# Comparing nanobody variants against a HicA-like toxin

The target is a HicA-like toxin from a bacterial HicAB toxin-antitoxin system. The site addressed here spans helices, loops and a little strand, and mixes hydrophobic, polar and charged side chains.

Target sequence: MTIGANSDTMRHEQKIIEQMRGEPANVRFNDLFKVCETYFGTARQSGSSHAVFKMPWPGDPRVNIQNDHGKAKVYQVRQVLEAIDKLKERQS

The starting binder is a 116-residue nanobody: QLQLVESGGGLVQAGGSMRLSCAASGSISTLAMGWHRQAPGKQRELVAAIAADVALYDDSVKGRFTISRDNTKNTVYLQMNSLKVEDTAVYYCARLLNWLGDATYWGQGTQVTVSS

Structure prediction before any mutation:
Amino acid sequence: MTIGANSDTMRHEQKIIEQMRGEPANVRFNDLFKVCETYFGTARQSGSSHAVFKMPWPGDPRVNIQNDHGKAKVYQVRQVLEAIDKLKERQS
Amino acid sequence: QLQLVESGGGLVQAGGSMRLSCAASGSISTLAMGWHRQAPGKQRELVAAIAADVALYDDSVKGRFTISRDNTKNTVYLQMNSLKVEDTAVYYCARLLNWLGDATYWGQGTQVTVSS
Repeated sequence: MTIGANSDTMRHEQKIIEQMRGEPANVRFNDLFKVCETYFGTARQSGSSHAVFKMPWPGDPRVNIQNDHGKAKVYQVRQVLEAIDKLKERQS
Repeated sequence: QLQLVESGGGLVQAGGSMRLSCAASGSISTLAMGWHRQAPGKQRELVAAIAADVALYDDSVKGRFTISRDNTKNTVYLQMNSLKVEDTAVYYCARLLNWLGDATYWGQGTQVTVSS
């Protein structure tokens, strides 16, 4: 079993994820964006306060996040968490 | 500009093991990274990817290959166990843009040859 040394570099993102699970209404857009880039790769954006991330499962699914006056939308925070959980489920 | 240099390839008997290394010229801690391979006459294919604390594998290598990284050394590894002749290919390290295998920076590749 060979695990990379990424646990310490993930400490900031793990704190954001804890906030997403416990207080999704208080998540800042920029924090959600950082989590999404870390887990999903480079965003596709078209000139606004939106970011779109491609997912690796069938049906060409995407995760969208929107900047709502500096905050993330609660339902999108939950969608991001579901996508992260699905990535971890597919790991094996 | 990120530079990637692969090493560790060579000749190995079927059933054997080999570890590939990919040294990056800068930090990879927040990047998606992957290994592709290209066998003669075939298209280059993504075989393993790592981003955050998640690693995903092509079905043909699951249970045999393990991707990992050491962020303090800016190095990505591919541990290959139970090697088969069909694993023979040039292996490329890449900075990935997504889990689908789109990539922006590539190494020059390292040859892995598995003999029966």

All structures and effects on binding described here come from a prediction model, not from experiments. Each chain is numbered sequentially, with no antibody scheme, and CDR1 to CDR3 are the nanobody's binding loops. Every candidate is built on the running best and compared with it, beginning with the starting design.

## What does Ala55→Thr do?

This replacement is predicted to be harmful. Ala55, in CDR2, hydrogen-bonds through its backbone to the target's Gln91, but with threonine the nanobody has no reliable placement. A side chain that branches so close to the backbone may disturb the loop shape behind that bond.

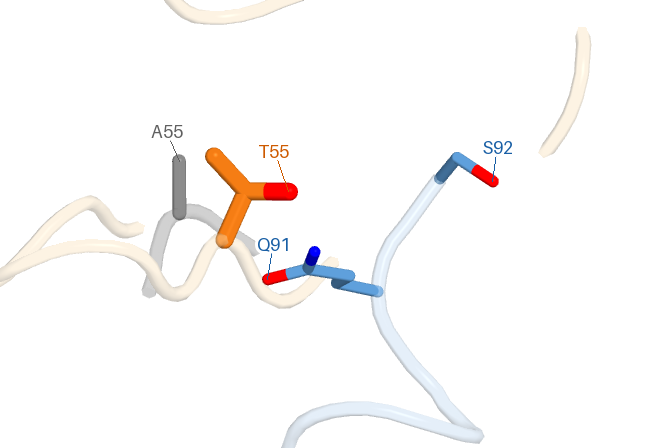
Ala55→Thr near the target's Gln91 and Ser92, with the old side chain gray, the new one orange and target residues blue. Here and below, any dashes link polar atoms that lie close in one sampled model; some don't hold up in repeat predictions, and the text doesn't count them.

## How does Ala52→Tyr + Leu100→Phe fare?

The pair comes out behind in the prediction. Ala52 in CDR2 nestles against the target's Met10, Thr38 and Tyr39, with a backbone hydrogen bond to Asn6, while Leu100 in CDR3 rests on the target's Pro56. With two aromatic rings added, the binding arrangement becomes uncertain. Either ring could be too bulky.

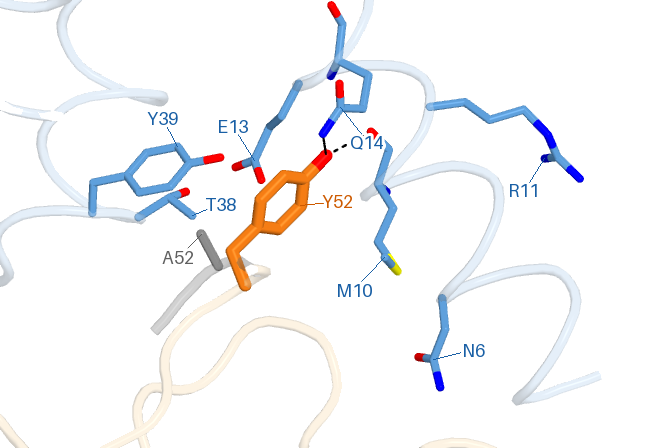
Ala52→Tyr among target residues including Asn6, Met10, Thr38 and Tyr39.

## What happens with Ala52→Asp + Leu56→Ile?

Together they are expected to hurt, and no dependable complex emerges. Aspartate brings a charge to where alanine meets the target's Met10 and Tyr39. Isoleucine reshapes a CDR2 side chain that lies along the target's Arg90 and Gln91. Partly burying a charge could be costly, but the two effects cannot be separated.

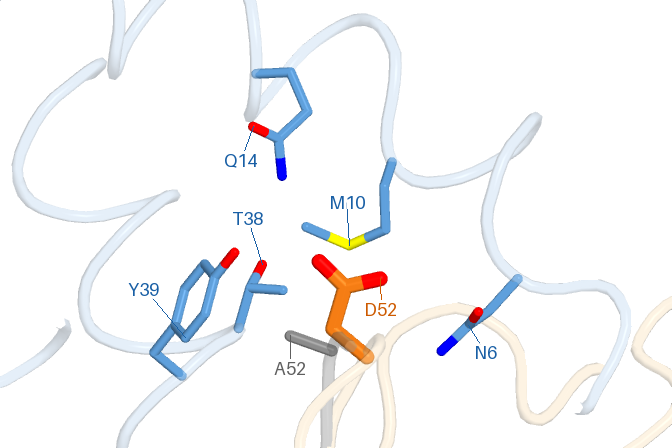
Ala52→Asp, overlaid on the earlier design's pose, near the target's Met10, Thr38 and Tyr39.

## Where does Ala51→His + Ala52→Thr land?

The modelled interface deteriorates. In CDR2, Ala51 only brushes the target's Thr38 and Tyr39, while Ala52 sits against both. Enlarging these neighbours together leaves the nanobody's position unresolved, perhaps because the loop runs too close to that helix to take extra atoms.

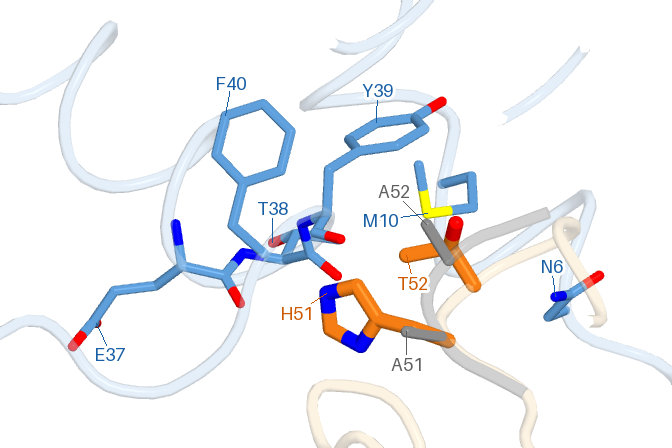
Ala51→His + Ala52→Thr, overlaid on the earlier design's pose, beside the target's Glu37, Thr38, Tyr39 and Phe40.

## What is the effect of Leu56→Asp?

Aspartate here is predicted to impair binding. Leucine leans on the target's Arg90 and Gln91, and although an acid might seem a natural partner for arginine, this candidate finds no convincing fit. The position may depend more on nonpolar contact with the carbon stems of those side chains than on charge.

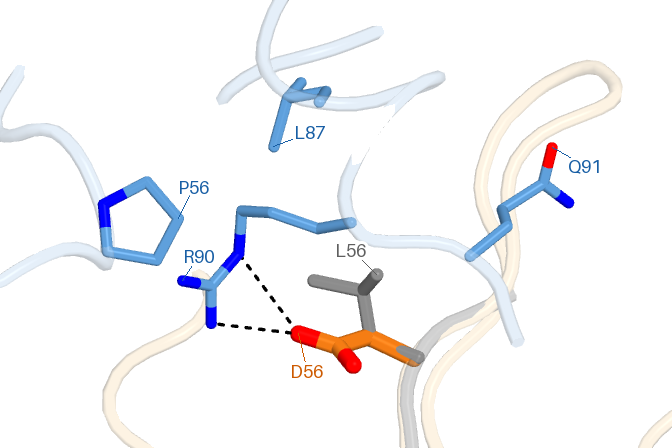
Leu56→Asp with the target's Pro56, Leu87, Arg90 and Gln91.

## How does Leu56→Tyr compare?

Tyrosine is expected to hurt. It offers plenty of nonpolar surface, yet leucine's contacts with the target's Arg90 and Gln91 give way to an ill-defined complex. Taken with the aspartate result, this suggests that size and shape matter here alongside hydrophobicity.

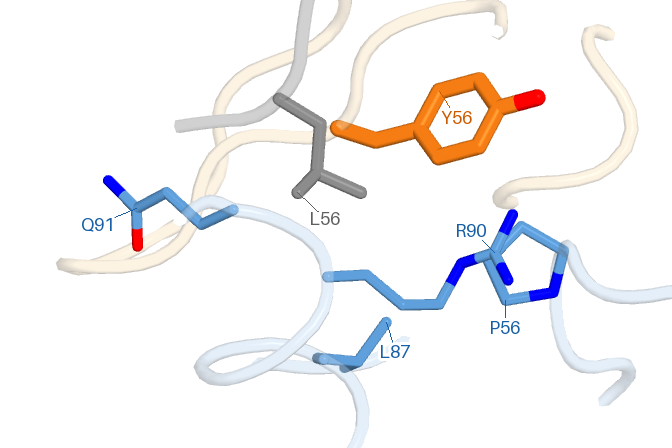
Leu56→Tyr beside the target's Pro56, Leu87, Arg90 and Gln91.

## What comes of Ala52→Leu + Ala55→Thr?

In the prediction, this candidate comes out behind. Its placement is too doubtful to show what becomes of Ala52's contact with the target's Met10, or Ala55's bond to the target's Gln91. Threonine is already unfavorable alone, so the result says little about leucine.

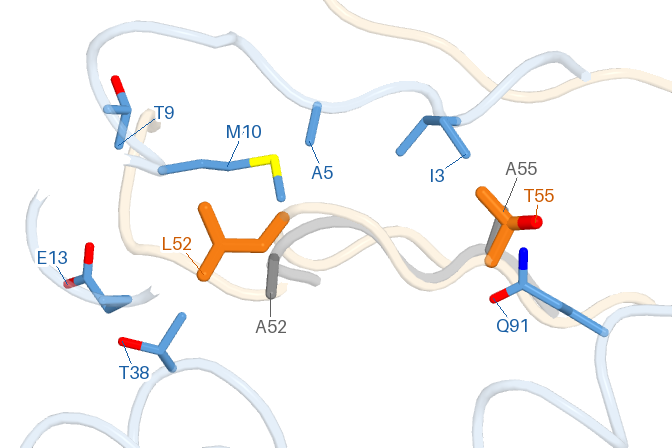
Ala52→Leu + Ala55→Thr with target residues including Thr9, Met10, Thr38 and Gln91.

## What does Asp53→Val change?

The replacement is predicted to be harmful. Asp53 in CDR2 forms a salt bridge with the target's Lys88, and both touches and hydrogen-bonds to Tyr39. Valine's side chain can make neither polar interaction, a likely reason that the nanobody no longer settles into a clear position.

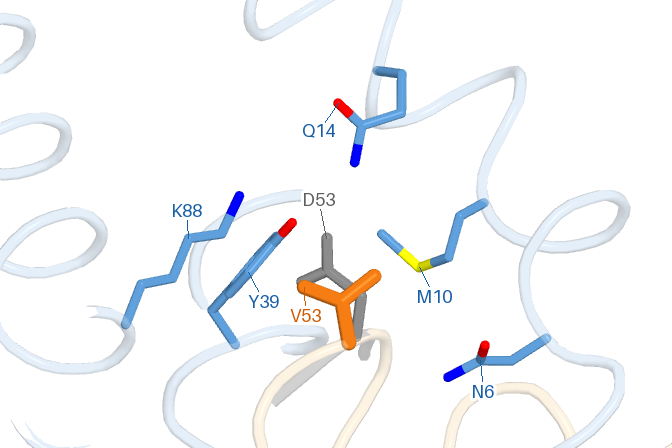
Asp53→Val, overlaid on the earlier design's pose, near the target's Met10, Tyr39 and Lys88.

## How does Asn98→Asp turn out?

It is predicted to improve binding and becomes the running best. Asn98 in CDR3 merely grazes the target's Phe40, whereas aspartate, nearly the same shape but negatively charged, forms a salt bridge with the target's Arg44.

Other contacts appear too. The nanobody's Asp102 also pairs with Arg44, its Leu97 settles against the target's Thr42, and its Asp53 meets the target's Met10. Matching the arginine's charge plausibly helps seat the whole of CDR3.

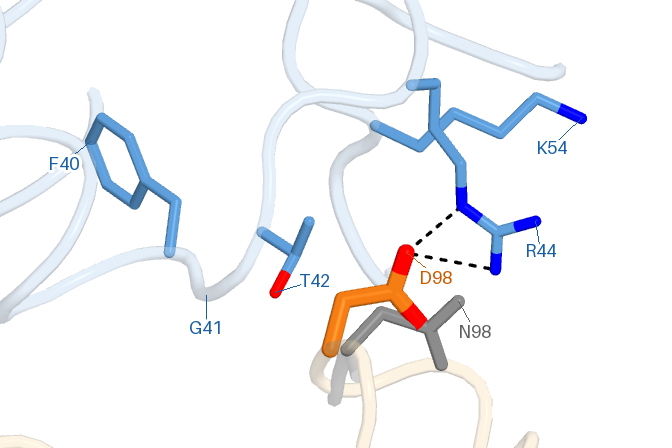
Asn98→Asp with the target's Phe40, Gly41, Thr42, Arg44 and Lys54.

## What follows from Val54→Ile?

The modelled interface improves, and Ile54 joins Asp98 in the running best. Valine at this CDR2 position touches the target's Tyr39, Leu87, Lys88 and Gln91, and isoleucine keeps all but Gln91. Its extra carbon may fill the largely nonpolar space more snugly, though the contacts alone do not explain the gain.

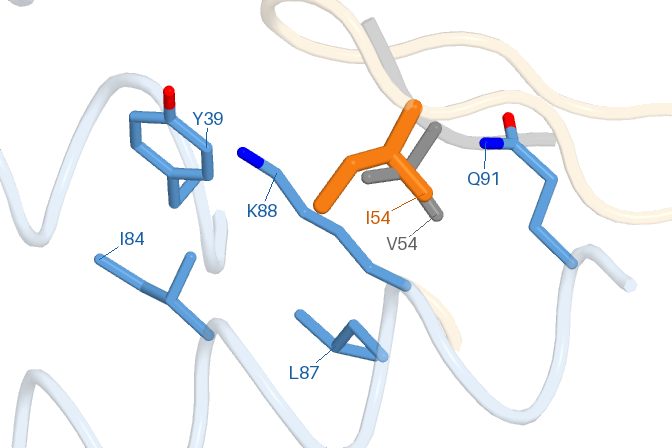
Val54→Ile among the target's Tyr39, Ile84, Leu87, Lys88 and Gln91.

## What about Ala55→Glu?

Glutamate is expected to hurt badly. Alanine's bond to the target's Gln91 uses the backbone, so in principle another residue could make it, yet the model cannot place this candidate with confidence. With threonine also unfavorable, the simplest inference is that this position needs a very small side chain.

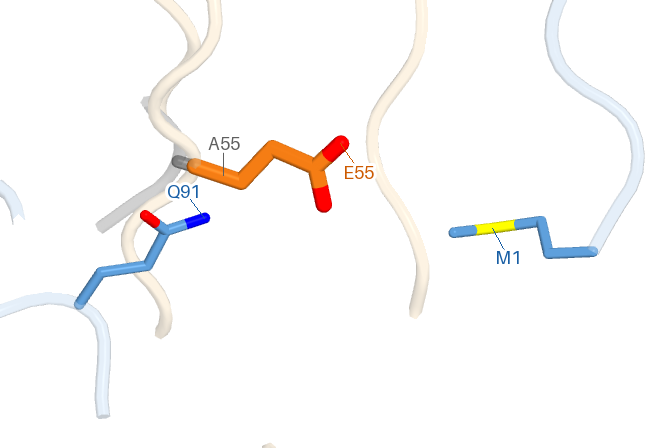
Ala55→Glu near the target's Met1 and Gln91.

## How does Asp53→Val + Ile54→Val fare?

This pair comes out far behind in the prediction, without a trustworthy binding arrangement. It removes the acid that bonds to the target's Tyr39 and Lys88, and returns position 54 to the less favored valine. Earlier comparisons count against each replacement, so both may contribute.

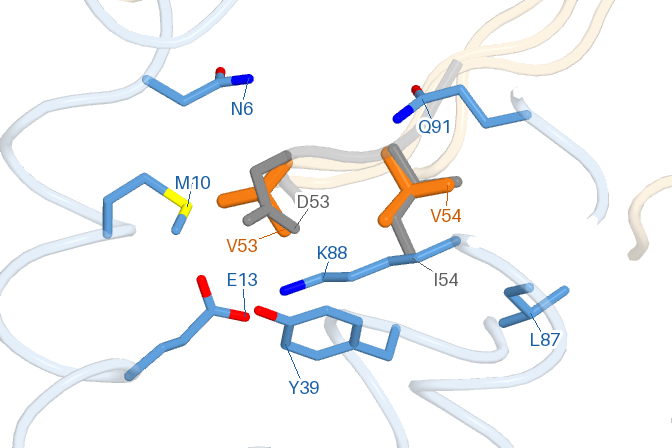
Asp53→Val + Ile54→Val, overlaid on the earlier design's pose, near the target's Met10, Tyr39, Leu87 and Lys88.

## What does Ala51→Asn do?

The modelled interface deteriorates sharply. Ala51 makes only glancing contact with the target's Thr38 and Tyr39, but asparagine alone is enough to leave the complex poorly defined. A larger, polar group may crowd the helix or distort CDR2. Light contact does not necessarily mean spare room.

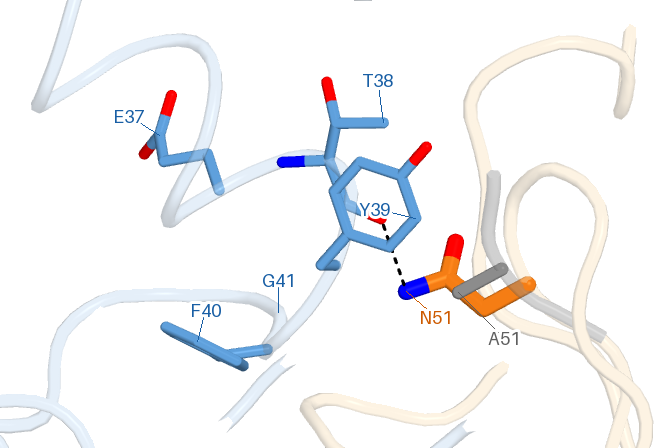
Ala51→Asn beside the target's Glu37, Thr38, Tyr39, Phe40 and Gly41.

## Where does Arg95→Tyr land?

Tyrosine is predicted to impair binding. Arg95, near the start of CDR3, just reaches the target's Thr42, while tyrosine makes no consistent contact with the target. The lost contact is too faint to explain much, although a rigid ring may suit this spot less than a flexible, positively charged chain.

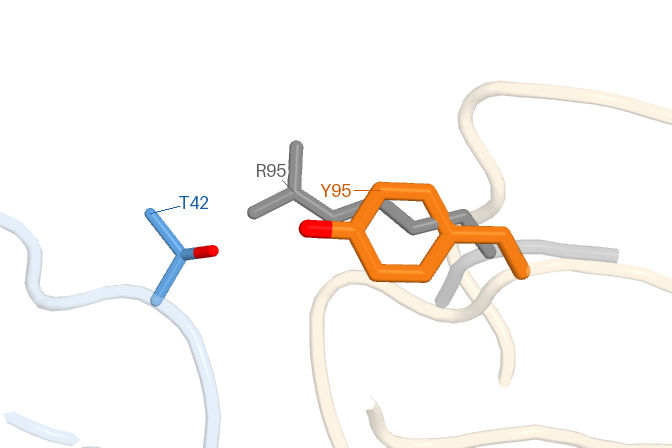
Arg95→Tyr with the target's Thr42.

## What does Asp53→Val do with Ile54 and Asp98 in place?

It is expected to hurt severely. In the running best, Asp53 rests against the target's Met10, hydrogen-bonds to its Tyr39 and pairs with its Lys88. With valine, it is unclear how the nanobody sits on the target. Since Ile54 stays this time, the replacement at 53 is enough by itself for a large setback, which suggests that the acid's polar bonds help anchor CDR2.

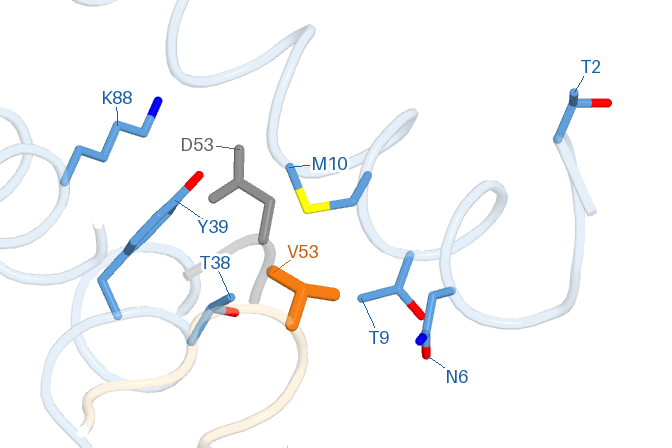
Asp53→Val among target residues including Met10, Thr38, Tyr39 and Lys88.

## What happens with Arg95→Lys + Leu97→Ile?

The pair comes out ahead in the prediction, and both enter the running best. Lysine keeps the positive charge and turns arginine's faint contact into a hydrogen bond with the target's Thr42. Nearby in CDR3, isoleucine retains leucine's backbone-to-backbone bond with Thr42 and its contact with the target's Arg44, but no longer presses against Thr42.

Elsewhere, the nanobody's framework residue Asn71 loses a hydrogen bond to the target's Asn6. The new lysine bond may outweigh these losses, but neither replacement is tested alone.

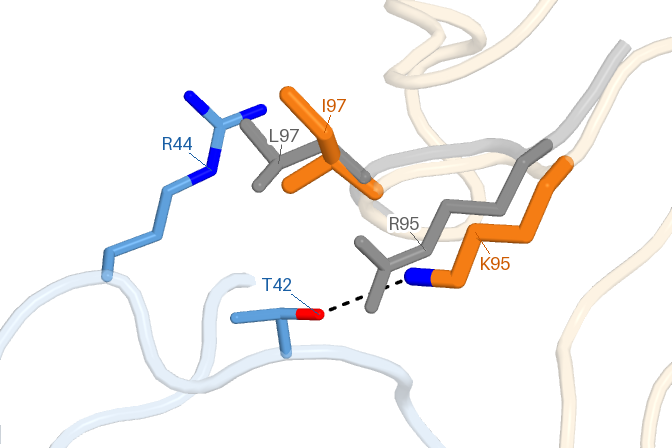
Arg95→Lys + Leu97→Ile beside the target's Thr42 and Arg44.

## What comes of Ala52→Met + Asp98→His?

This combination is predicted to be very harmful. Methionine puts a long chain where alanine fits against the target's Met10, Thr38 and Tyr39, and histidine removes an acid that pairs with the target's Arg44. No credible placement remains, which could reflect crowding, the lost salt bridge or both.

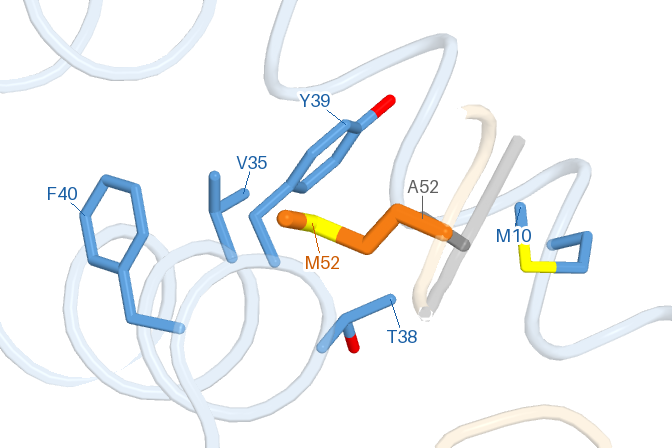
Ala52→Met, overlaid on the earlier design's pose, among the target's Met10, Val35, Thr38, Tyr39 and Phe40.

## How does Ile97→His compare?

Histidine is expected to help, and it is carried forward. It preserves the backbone bond to the target's Thr42 and the contact with Arg44, while restoring packing against Thr42 and adding a hydrogen bond to Arg44. The nanobody's Trp99 also gains contact with the target's Phe40. A flat ring that can both pack and hydrogen-bond seems to suit this polar patch better than a purely aliphatic chain.

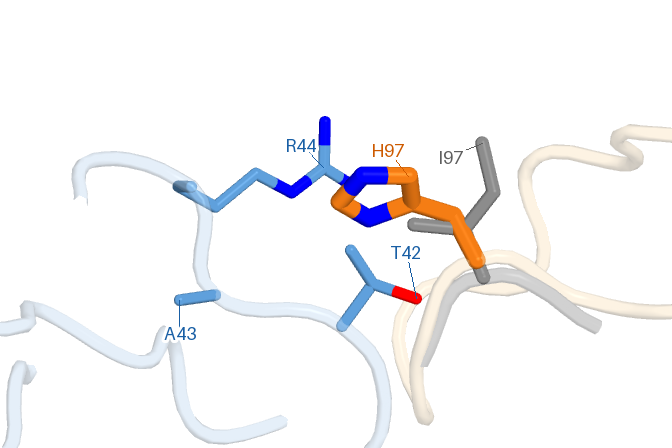
Ile97→His with the target's Thr42, Ala43 and Arg44.

## What is the effect of Ser29→Val?

It is predicted to be harmless but no real help, so the running best keeps serine. Either residue at this CDR1 position only skims the target's Thr9, which probably explains why exchanging a hydroxyl for a nonpolar group matters so little.

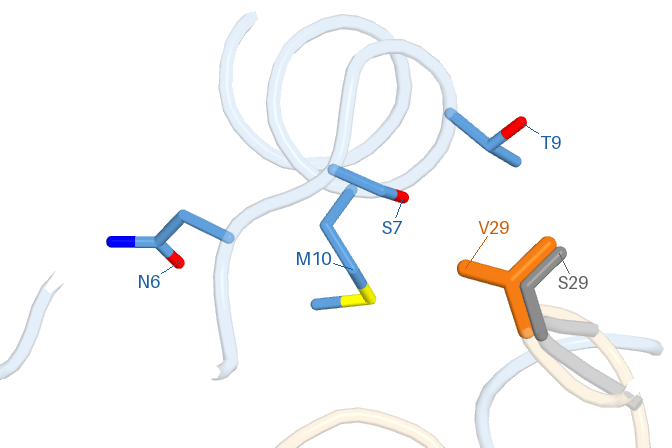
Ser29→Val near the target's Asn6, Ser7, Thr9 and Met10.

## The resulting design

The best design overall carries Val54→Ile + Arg95→Lys + Leu97→His + Asn98→Asp. It comes out far ahead of the start in the prediction, although confidence in its modelled interface is only moderate.

Final sequence: QLQLVESGGGLVQAGGSMRLSCAASGSISTLAMGWHRQAPGKQRELVAAIAADIALYDDSVKGRFTISRDNTKNTVYLQMNSLKVEDTAVYYCAKLHDWLGDATYWGQGTQVTVSS

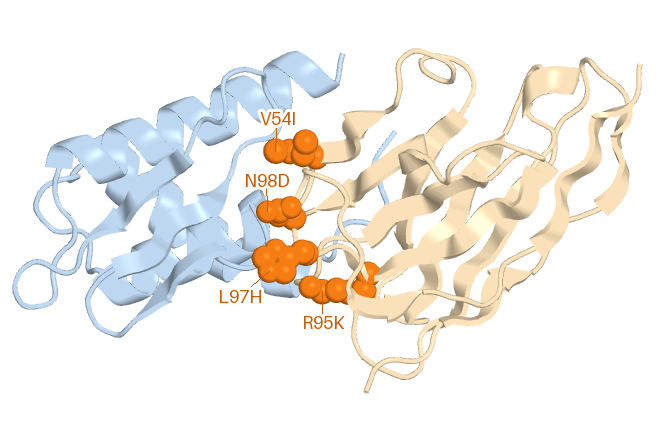
The whole final complex, with the target pale blue, the nanobody pale orange and side chains that differ from the start as orange spheres.

## What this target wants from a binder

The predictions favor an interface carried by CDR2 and CDR3. In CDR2, they prefer small alanines at 51 and 55, and probably at 52, which is only ever changed alongside another position. Position 53 calls for an acid facing the target's Lys88. Aliphatic side chains suit the rest: isoleucine at 54 against the target's Tyr39 and Leu87, and leucine at 56 along its Arg90 and Gln91.

In CDR3, the predictions favor polar partners for the target's Thr42 and Arg44. The nanobody's Asp98 and Asp102 pair with the arginine, His97 bonds to both residues, and Lys95 bonds to the threonine. Trp99 and Leu100 add hydrophobic contact around the target's Pro56.

On the same computed evidence, a design should avoid enlarging the CDR2 alanines, removing the acid at 53, putting aspartate or tyrosine at 56, or placing tyrosine at 95.